Target, bacterial molecular chaperone DnaJ (possibly a single domain): MSEAKIAQFLALKEAHPQSEMPRWTLATTYAELGRHDEAIAEFQALISMKPDYCVAYLHMGSSLLEADRPEDAIEVLEQARQLAIDQSHTAPRQEAEMLLEQAREELE

Starting binder, a 118-residue nanobody: QVQLVESGGGLVRPGGSLRLSCAASGSTSSISTMGWYRQAPGKQRELVARIFSDGLTPYADSVKGRFTISRDNAKNAVYLQMNSLKPEDTAVYYCNALDKFDDDDGYWGQGTQVTVSS

Predicted structure:
Amino acid sequence: MSEAKIAQFLALKEAHPQSEMPRWTLATTYAELGRHDEAIAEFQALISMKPDYCVAYLHMGSSLLEADRPEDAIEVLEQARQLAIDQSHTAPRQEAEMLLEQAREELE
Amino acid sequence: QVQLVESGGGLVRPGGSLRLSCAASGSTSSISTMGWYRQAPGKQRELVARIFSDGLTPYADSVKGRFTISRDNAKNAVYLQMNSLKPEDTAVYYCNALDKFDDDDGYWGQGTQVTVSS
């Protein structure tokens, strides 16, 4: 059950605050449930722990778009795009660019 | 390690439909997002559609309204329903999965050929 999973990983997060795994699991579980503000908070914590965490920026940008926050999504997705360029990773770069296109369309 | 296997490609007439499947196996709990790319002869591989855990499904402009990506989390599978196929959709279609913990190009399948021809 999703509520039991959340409770389990909240406890793991409290017990292991420097571990990425509980935060990833919480973030993706909240996102699947449509609890976008809670998902965004966990992704923000992940990028605070590891500022070059391109995939976390991608997921945060996606959640911001689902939360109807395209201006905030652009800021995060431009960072994801630049990280993918700096790391020479084509797939994450193309995904950031596609999400950026969607975010800009939502502003227009 | 994650292994991706595509299926469902084939030869179809213009206007026809195909459904591609991608099954993931191995350390699938490490997968963050999955998507479909395609590569036509002599061209670079391009992103076709992606599905995020929040349900967002961005598409390339060339396939919007014709293609639908979906996911079955219980089966660790992603699907691409392709309708109103055009000769321009002819390509090898690749499944991709990004890893939560590795910032790289993720995992790729072997590809499945889609040919749209009279």

The site was mostly helical. The nanobody's CDR1 lay against target His59, and its CDR2 spanned a surface including Thr28, Ser62, Glu66 and Leu99. CDR3 reached target Met21, Trp24, Tyr53 and the stretch from His89 to Ala91, while framework residues met Ala91, Glu95 and Met98. Numbering is sequential along each chain and follows no antibody scheme.

All structures were computed, and each effect on binding was a judgment drawn from a predicted interface, not a measurement. Every trial was compared with the working design, the best one up to that point.

Trial 1 put isoleucine in place of Ser32 in CDR1, and predicted affinity decreased. The serine had hydrogen-bonded to target His59, which an isoleucine side chain cannot do. The variant could not be placed reliably, so the cause remained uncertain.

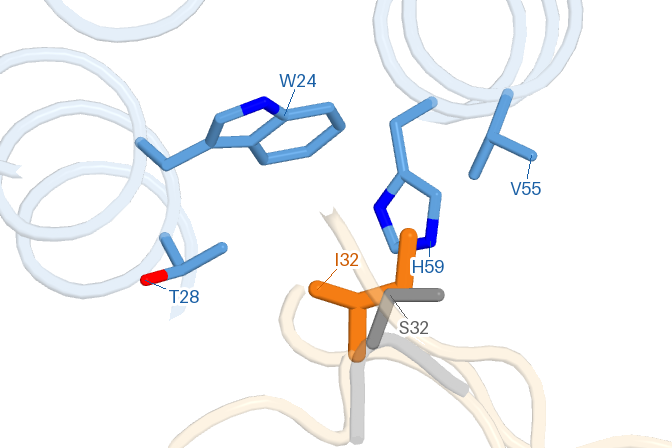
Isoleucine (orange) in place of binder Ser32 (gray), with target Trp24, Thr28, Val55 and His59 (blue). The close-ups each come from a single predicted structure, whose polar contacts are dashed; a bond that most other predictions lack is treated as absent in the text.

In trial 2, aspartate in place of Pro58 in CDR2 was computed to be unfavorable. The proline had rested on target Met98 and Leu99. No dependable pose emerged, but a carboxylate is plausibly a poor partner for this nonpolar patch.

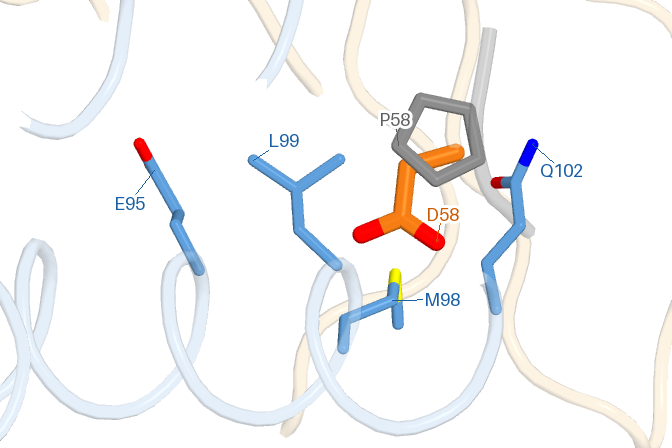
Aspartate at binder position 58, overlaid on the earlier pose, with target Met98 and Leu99.

Arginine in place of Lys100 in CDR3, trial 3, was expected to hurt binding. The lysine had lain against target Trp24, with its backbone hydrogen-bonded to Tyr53. The new arrangement was unresolved, but keeping the positive charge was apparently not enough.

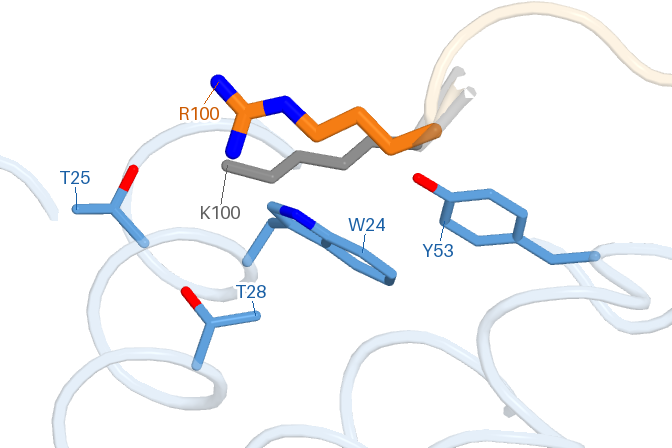
Arginine at binder position 100, with target Trp24, Thr25, Thr28 and Tyr53.

Trial 4 tested serine in place of the same Lys100, and predicted affinity fell. This pose was also uncertain. Serine may be too short to cover target Trp24 as the lysine's hydrocarbon stem had.

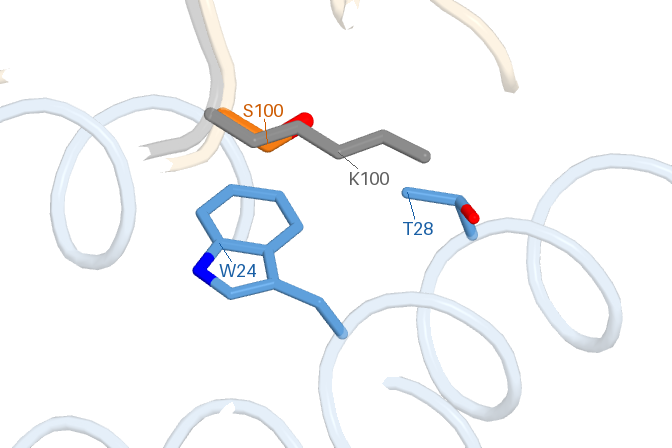
Serine at binder position 100, with target Trp24 and Thr28.

Methionine in place of Asp105 in CDR3 was computed to be unfavorable in trial 5. The aspartate had hydrogen-bonded to the backbone of target Thr90 and Ala91. Methionine is a poor acceptor and probably could not sustain those bonds, although no trustworthy complex was available to check. The starting sequence remained the working design.

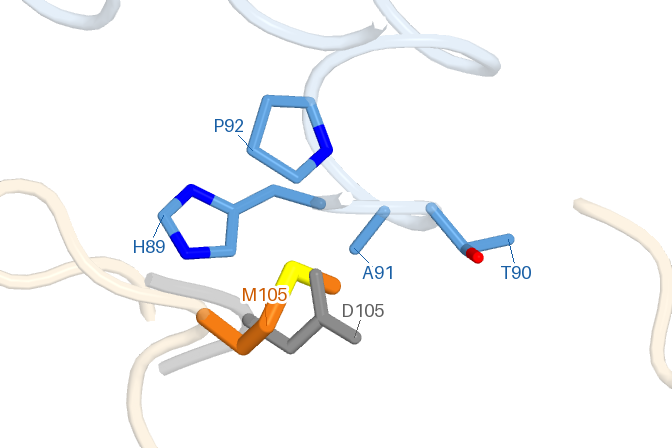
Methionine at binder position 105, overlaid on the earlier pose, with target His89, Thr90 and Ala91.

Trial 6 put arginine in place of Leu98 in CDR3, and predicted affinity increased greatly. The leucine had only grazed target Leu58, Pro92 and Glu95. Arginine laid its stem against Val55 and Pro92 and formed a salt bridge with Glu95, so its length and charge probably both contributed. Nearby, binder Phe52 gained contact with target His59 as binder Ser32 drew away from it. The edit entered the working design.

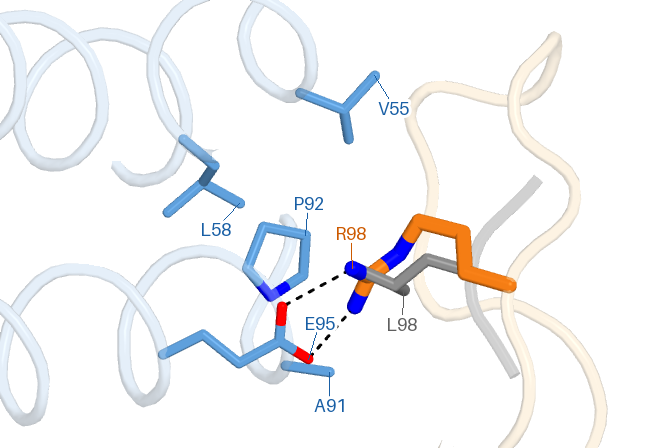
Arginine at binder position 98, with target Val55, Pro92 and Glu95.

Trial 7 combined isoleucine in place of Ser32, leucine in place of Lys100 and asparagine in place of Asp104, and the set was expected to help binding. Whereas Ser32 had by now only brushed target His59, isoleucine covered Trp24, Thr28 and His59. Leu100 gave up the lysine's hydrogen bond to target Thr25 but touched Met21 as well as Trp24. Asn104, in CDR3, stayed against target His89.

Broader nonpolar contact around Trp24 could explain the gain, although no edit could be credited individually. Ile32 had been unfavorable alone in trial 1, so its effect may depend on the surrounding sequence. All three edits were carried forward.

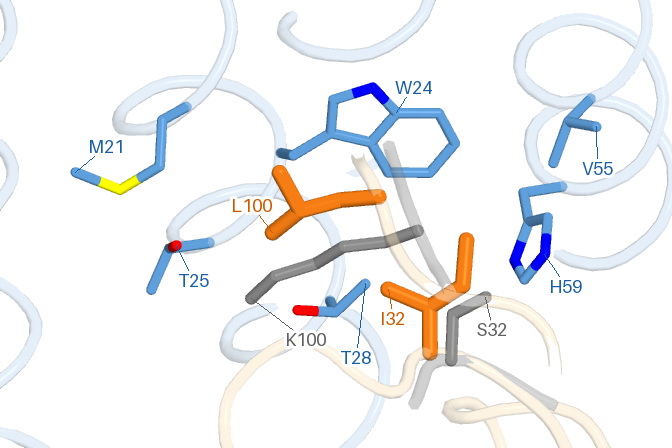
Leucine at binder position 100 and isoleucine at 32, with target Met21, Trp24, Thr28 and His59.

In trial 8, proline in place of Arg50, phenylalanine in place of Asp54 and lysine in place of Arg98 together caused a large decrease in predicted affinity. Pro50, in CDR2, lost the arginine's salt bridge with target Glu95, while Lys98 kept its own. Phe54, also in CDR2, gave up hydrogen bonds to target Ser62 and Ser63 and lay instead against Thr28, Ala31, Phe43 and His59. The whole pose shifted, and the loss could not be assigned to one edit.

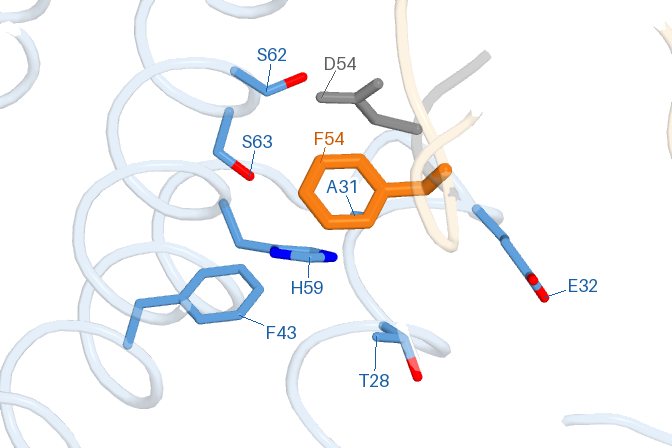
Phenylalanine at binder position 54, with target Thr28, Ala31, Phe43, His59 and Ser62.

Tyrosine in place of Leu56 in CDR2 lowered predicted affinity in trial 9. The leucine had nestled among target Ser62, Leu65, Glu66 and Leu99. Tyrosine reached Gln102 but left Ser62, which suggested that the larger side chain sat less snugly.

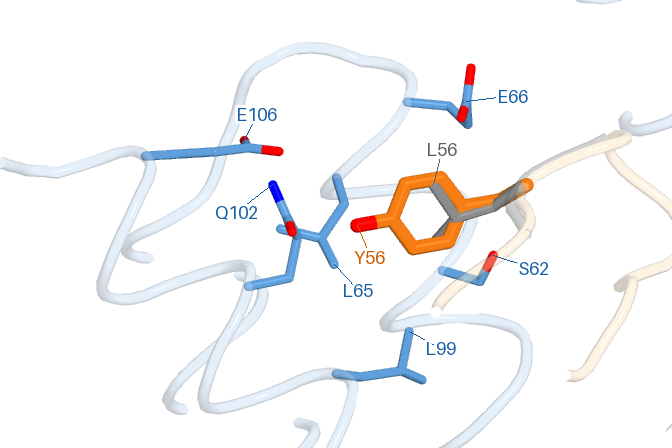
Tyrosine at binder position 56, with target Ser62, Leu65, Glu66, Leu99 and Gln102.

Trial 10, tryptophan in place of Tyr59 in CDR2, was computed to be highly unfavorable. The tyrosine had made only marginal contact with target Met98, and the variant had no reliable placement. The contacts did not explain so large an effect.

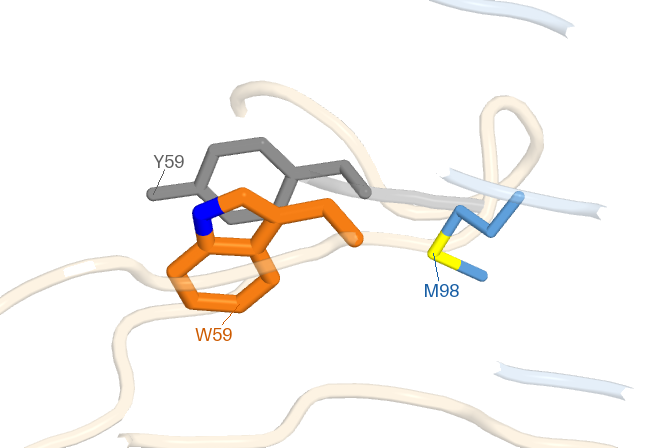
Tryptophan at binder position 59, with target Met98.

With aspartate in place of Phe101 in CDR3, trial 11, predicted affinity was essentially unchanged. The ring had touched target Met21, whereas the aspartate found no lasting partner, and binder Leu100 also left Met21. That contact therefore seemed dispensable. The working design kept Phe101.

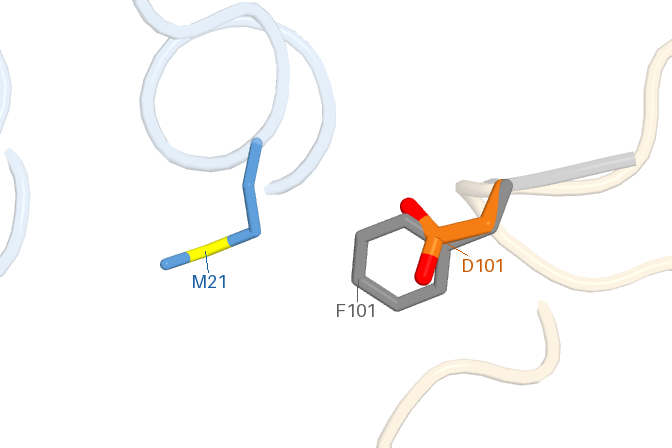
Aspartate at binder position 101, with target Met21.

Valine in place of Arg98 was expected to hurt binding severely in trial 12. No credible pose was obtained. Short and uncharged, valine cannot form the salt bridge with target Glu95, so the result supported the interpretation of trial 6.

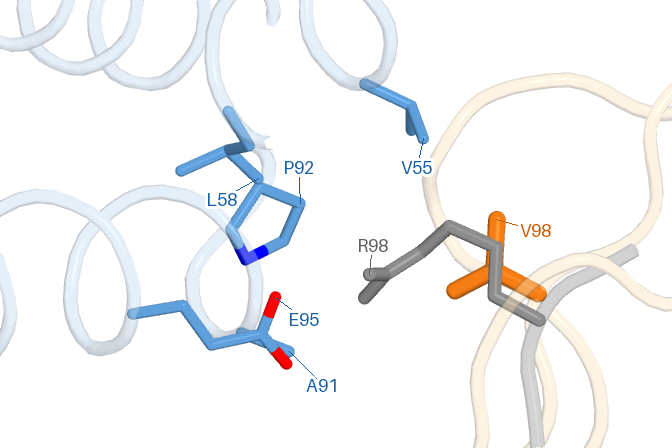
Valine at binder position 98, with target Val55, Pro92 and Glu95.

Trial 13 put isoleucine in place of Phe52 in CDR2, and predicted affinity dropped sharply. The ring had spanned target His59, Ser62 and Leu99, while isoleucine retained only Leu99. Binder Tyr37 also lost its hydrogen bond to target Glu95, and binder Ser53 traded contact with target Thr28 for a hydrogen bond to Glu66. A broad aromatic face appeared to hold this region in position.

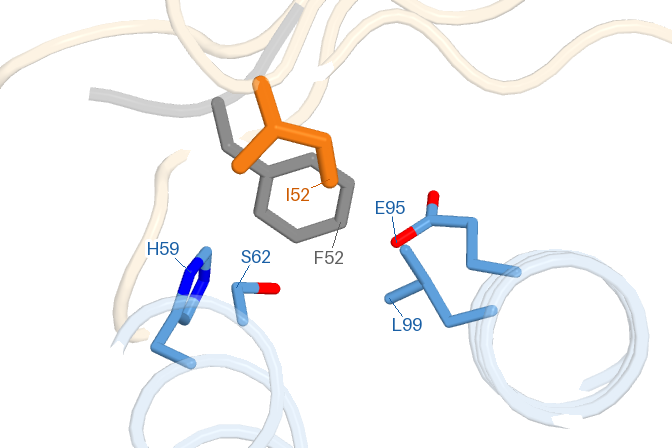
Isoleucine at binder position 52, with target His59, Ser62, Glu95 and Leu99.

In trial 14, serine in place of Asp54 was computed to be favorable. Serine kept the hydrogen bond to target Ser62 and the contact with Glu66, while giving up Ala31 and the bond to the Ser63 backbone. Binder Ser53 gained a main-chain hydrogen bond with target Glu32. That bond and the removal of a negative charge beside Glu66 probably accounted for the gain. Ser54 joined the working design.

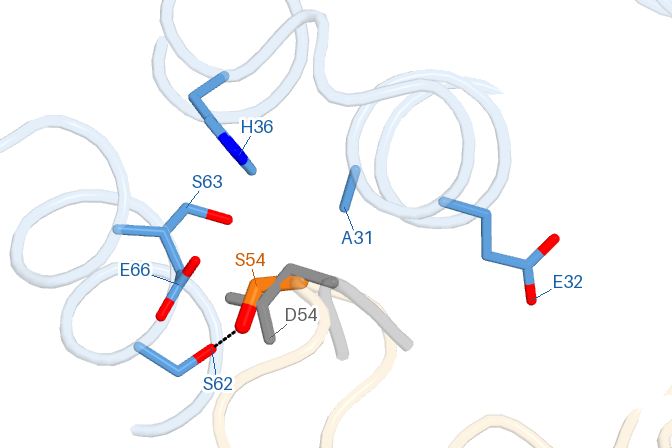
Serine at binder position 54, with target Glu32, Ser62, Ser63 and Glu66.

Trial 15 joined aspartate in place of Ile32, phenylalanine in place of Leu56 and proline in place of Asp103, and predicted affinity decreased. Asp32 hydrogen-bonded to target His59 but no longer covered Trp24 or Thr28. Phe56 reached target Gln102 and left Ser62, as tyrosine had. Pro103, in CDR3, lost the aspartate's contact with target Tyr53 and its hydrogen bonds to Val55 and His89. Any of these changes could have contributed.

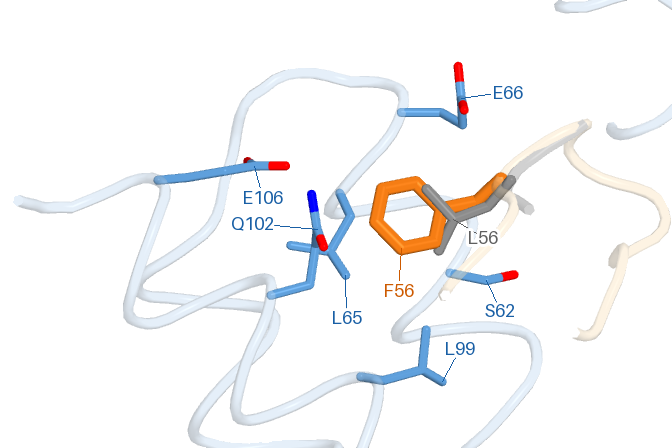
Phenylalanine at binder position 56, with target Ser62, Leu65, Glu66, Leu99 and Gln102.

Histidine in place of Thr33, threonine in place of Ser54 and arginine in place of Leu56 were jointly expected to hurt binding in trial 16. His33, in CDR1, stayed against target His59, and Thr54 kept the hydrogen bond to Ser62. Arg56 formed salt bridges with target Glu66 and Glu106 but, like the aromatic replacements, left Ser62. Binder Ser53 lost its bond with target Glu32. The edits could not be separated, but the added salt bridges did not secure a net gain.

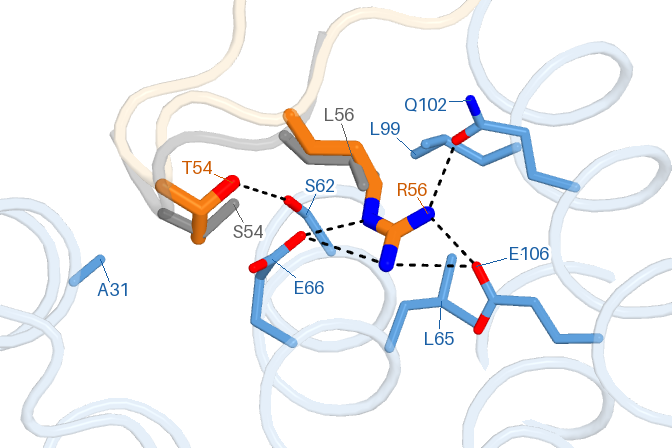
Arginine at binder position 56 and threonine at 54, with target Ser62, Glu66, Gln102 and Glu106.

Trial 17 introduced tryptophan in place of Pro58, leucine in place of Arg98 and tyrosine in place of Asn104, a set computed to be strongly unfavorable. The replaced residues had engaged, respectively, target Met98 and Leu99, Val55 and Glu95, and His89. The new complex could not be modelled with confidence. Reversing the edit from trial 6 was a likely contributor, though the other two may also have mattered.

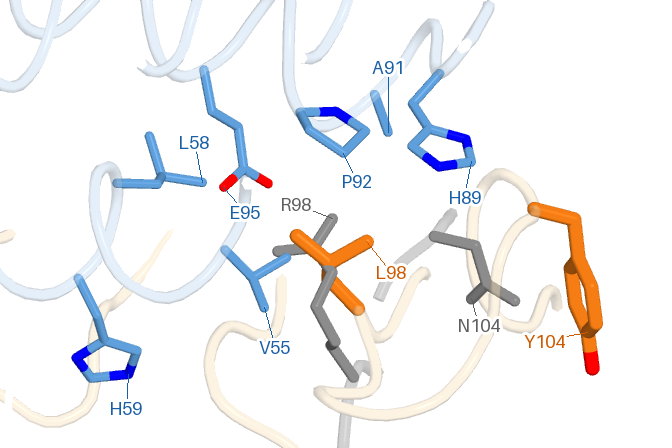
Tyrosine at binder position 104 and leucine at 98, with target Val55, His89 and Glu95.

Asparagine in place of Ile32 left predicted affinity about level in trial 18. It retained target His59 but not Trp24 or Thr28, so the isoleucine's wider coverage appeared nonessential at this stage. Ile32 was kept.

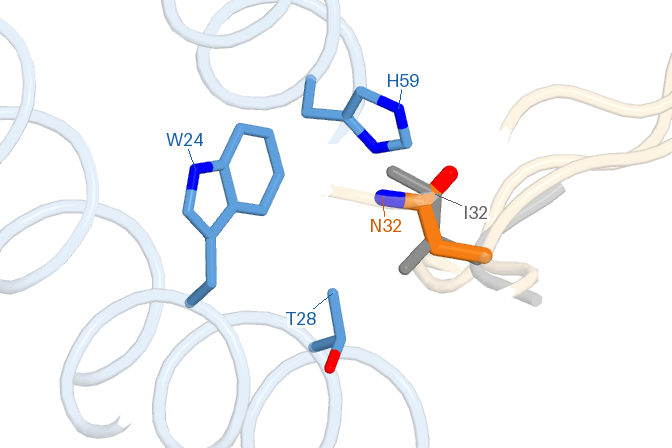
Asparagine at binder position 32, with target Trp24, Thr28 and His59.

In trial 19, phenylalanine in place of Asp103 was computed to be roughly neutral. The ring stayed against target Tyr53, but the hydrogen bonds to Val55 and His89 disappeared. Binder Asn104 gained a bond to target His89, which may have compensated. The edit was not adopted.

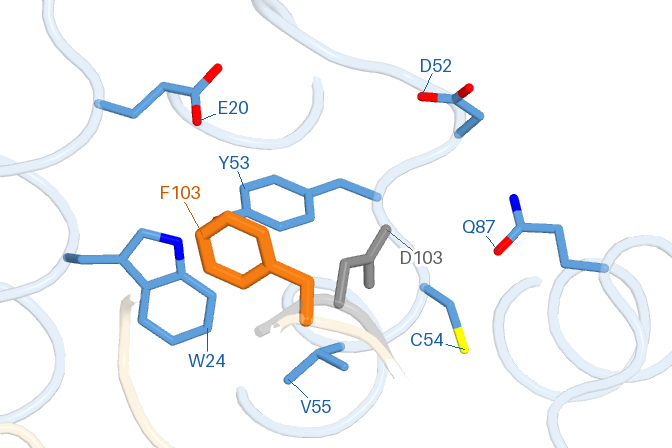
Phenylalanine at binder position 103, with target Tyr53, Cys54 and Val55.

The best design overall came from trial 14 and differed from the start by Ile32, Ser54, Arg98, Leu100 and Asn104. Its interface was modelled with confidence, and its predicted affinity was much higher than that of the starting nanobody.

Final binder: QVQLVESGGGLVRPGGSLRLSCAASGSTSSIITMGWYRQAPGKQRELVARIFSSGLTPYADSVKGRFTISRDNAKNAVYLQMNSLKPEDTAVYYCNARDLFDDNDGYWGQGTQVTVSS

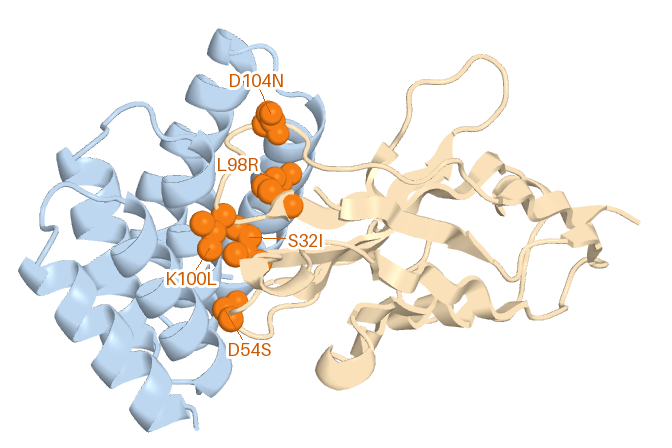
The final complex, with the target in pale blue, the binder in pale orange and side chains that differ from the start as orange spheres.

For this target, the predictions favored an interface built on binder Arg98, whose long, positive side chain paired with target Glu95, and binder Phe52, whose ring covered target His59, Ser62 and Leu99. In CDR2 they also preferred a small, neutral hydrogen-bonding residue at position 54, a compact leucine at 56 and proline at 58 against the target's nonpolar patch. Binder Asp105, bonded to the target backbone, and Tyr59 were best left in place. Ile32, Leu100 and Asn104 were favored as a group, and binder positions 32, 101 and 103 each tolerated a very different side chain.

The predictions argued against short nonpolar residues at binder position 98, removal of the ring at 52, negative charge at 54 or 58, and larger side chains at 56 or 59.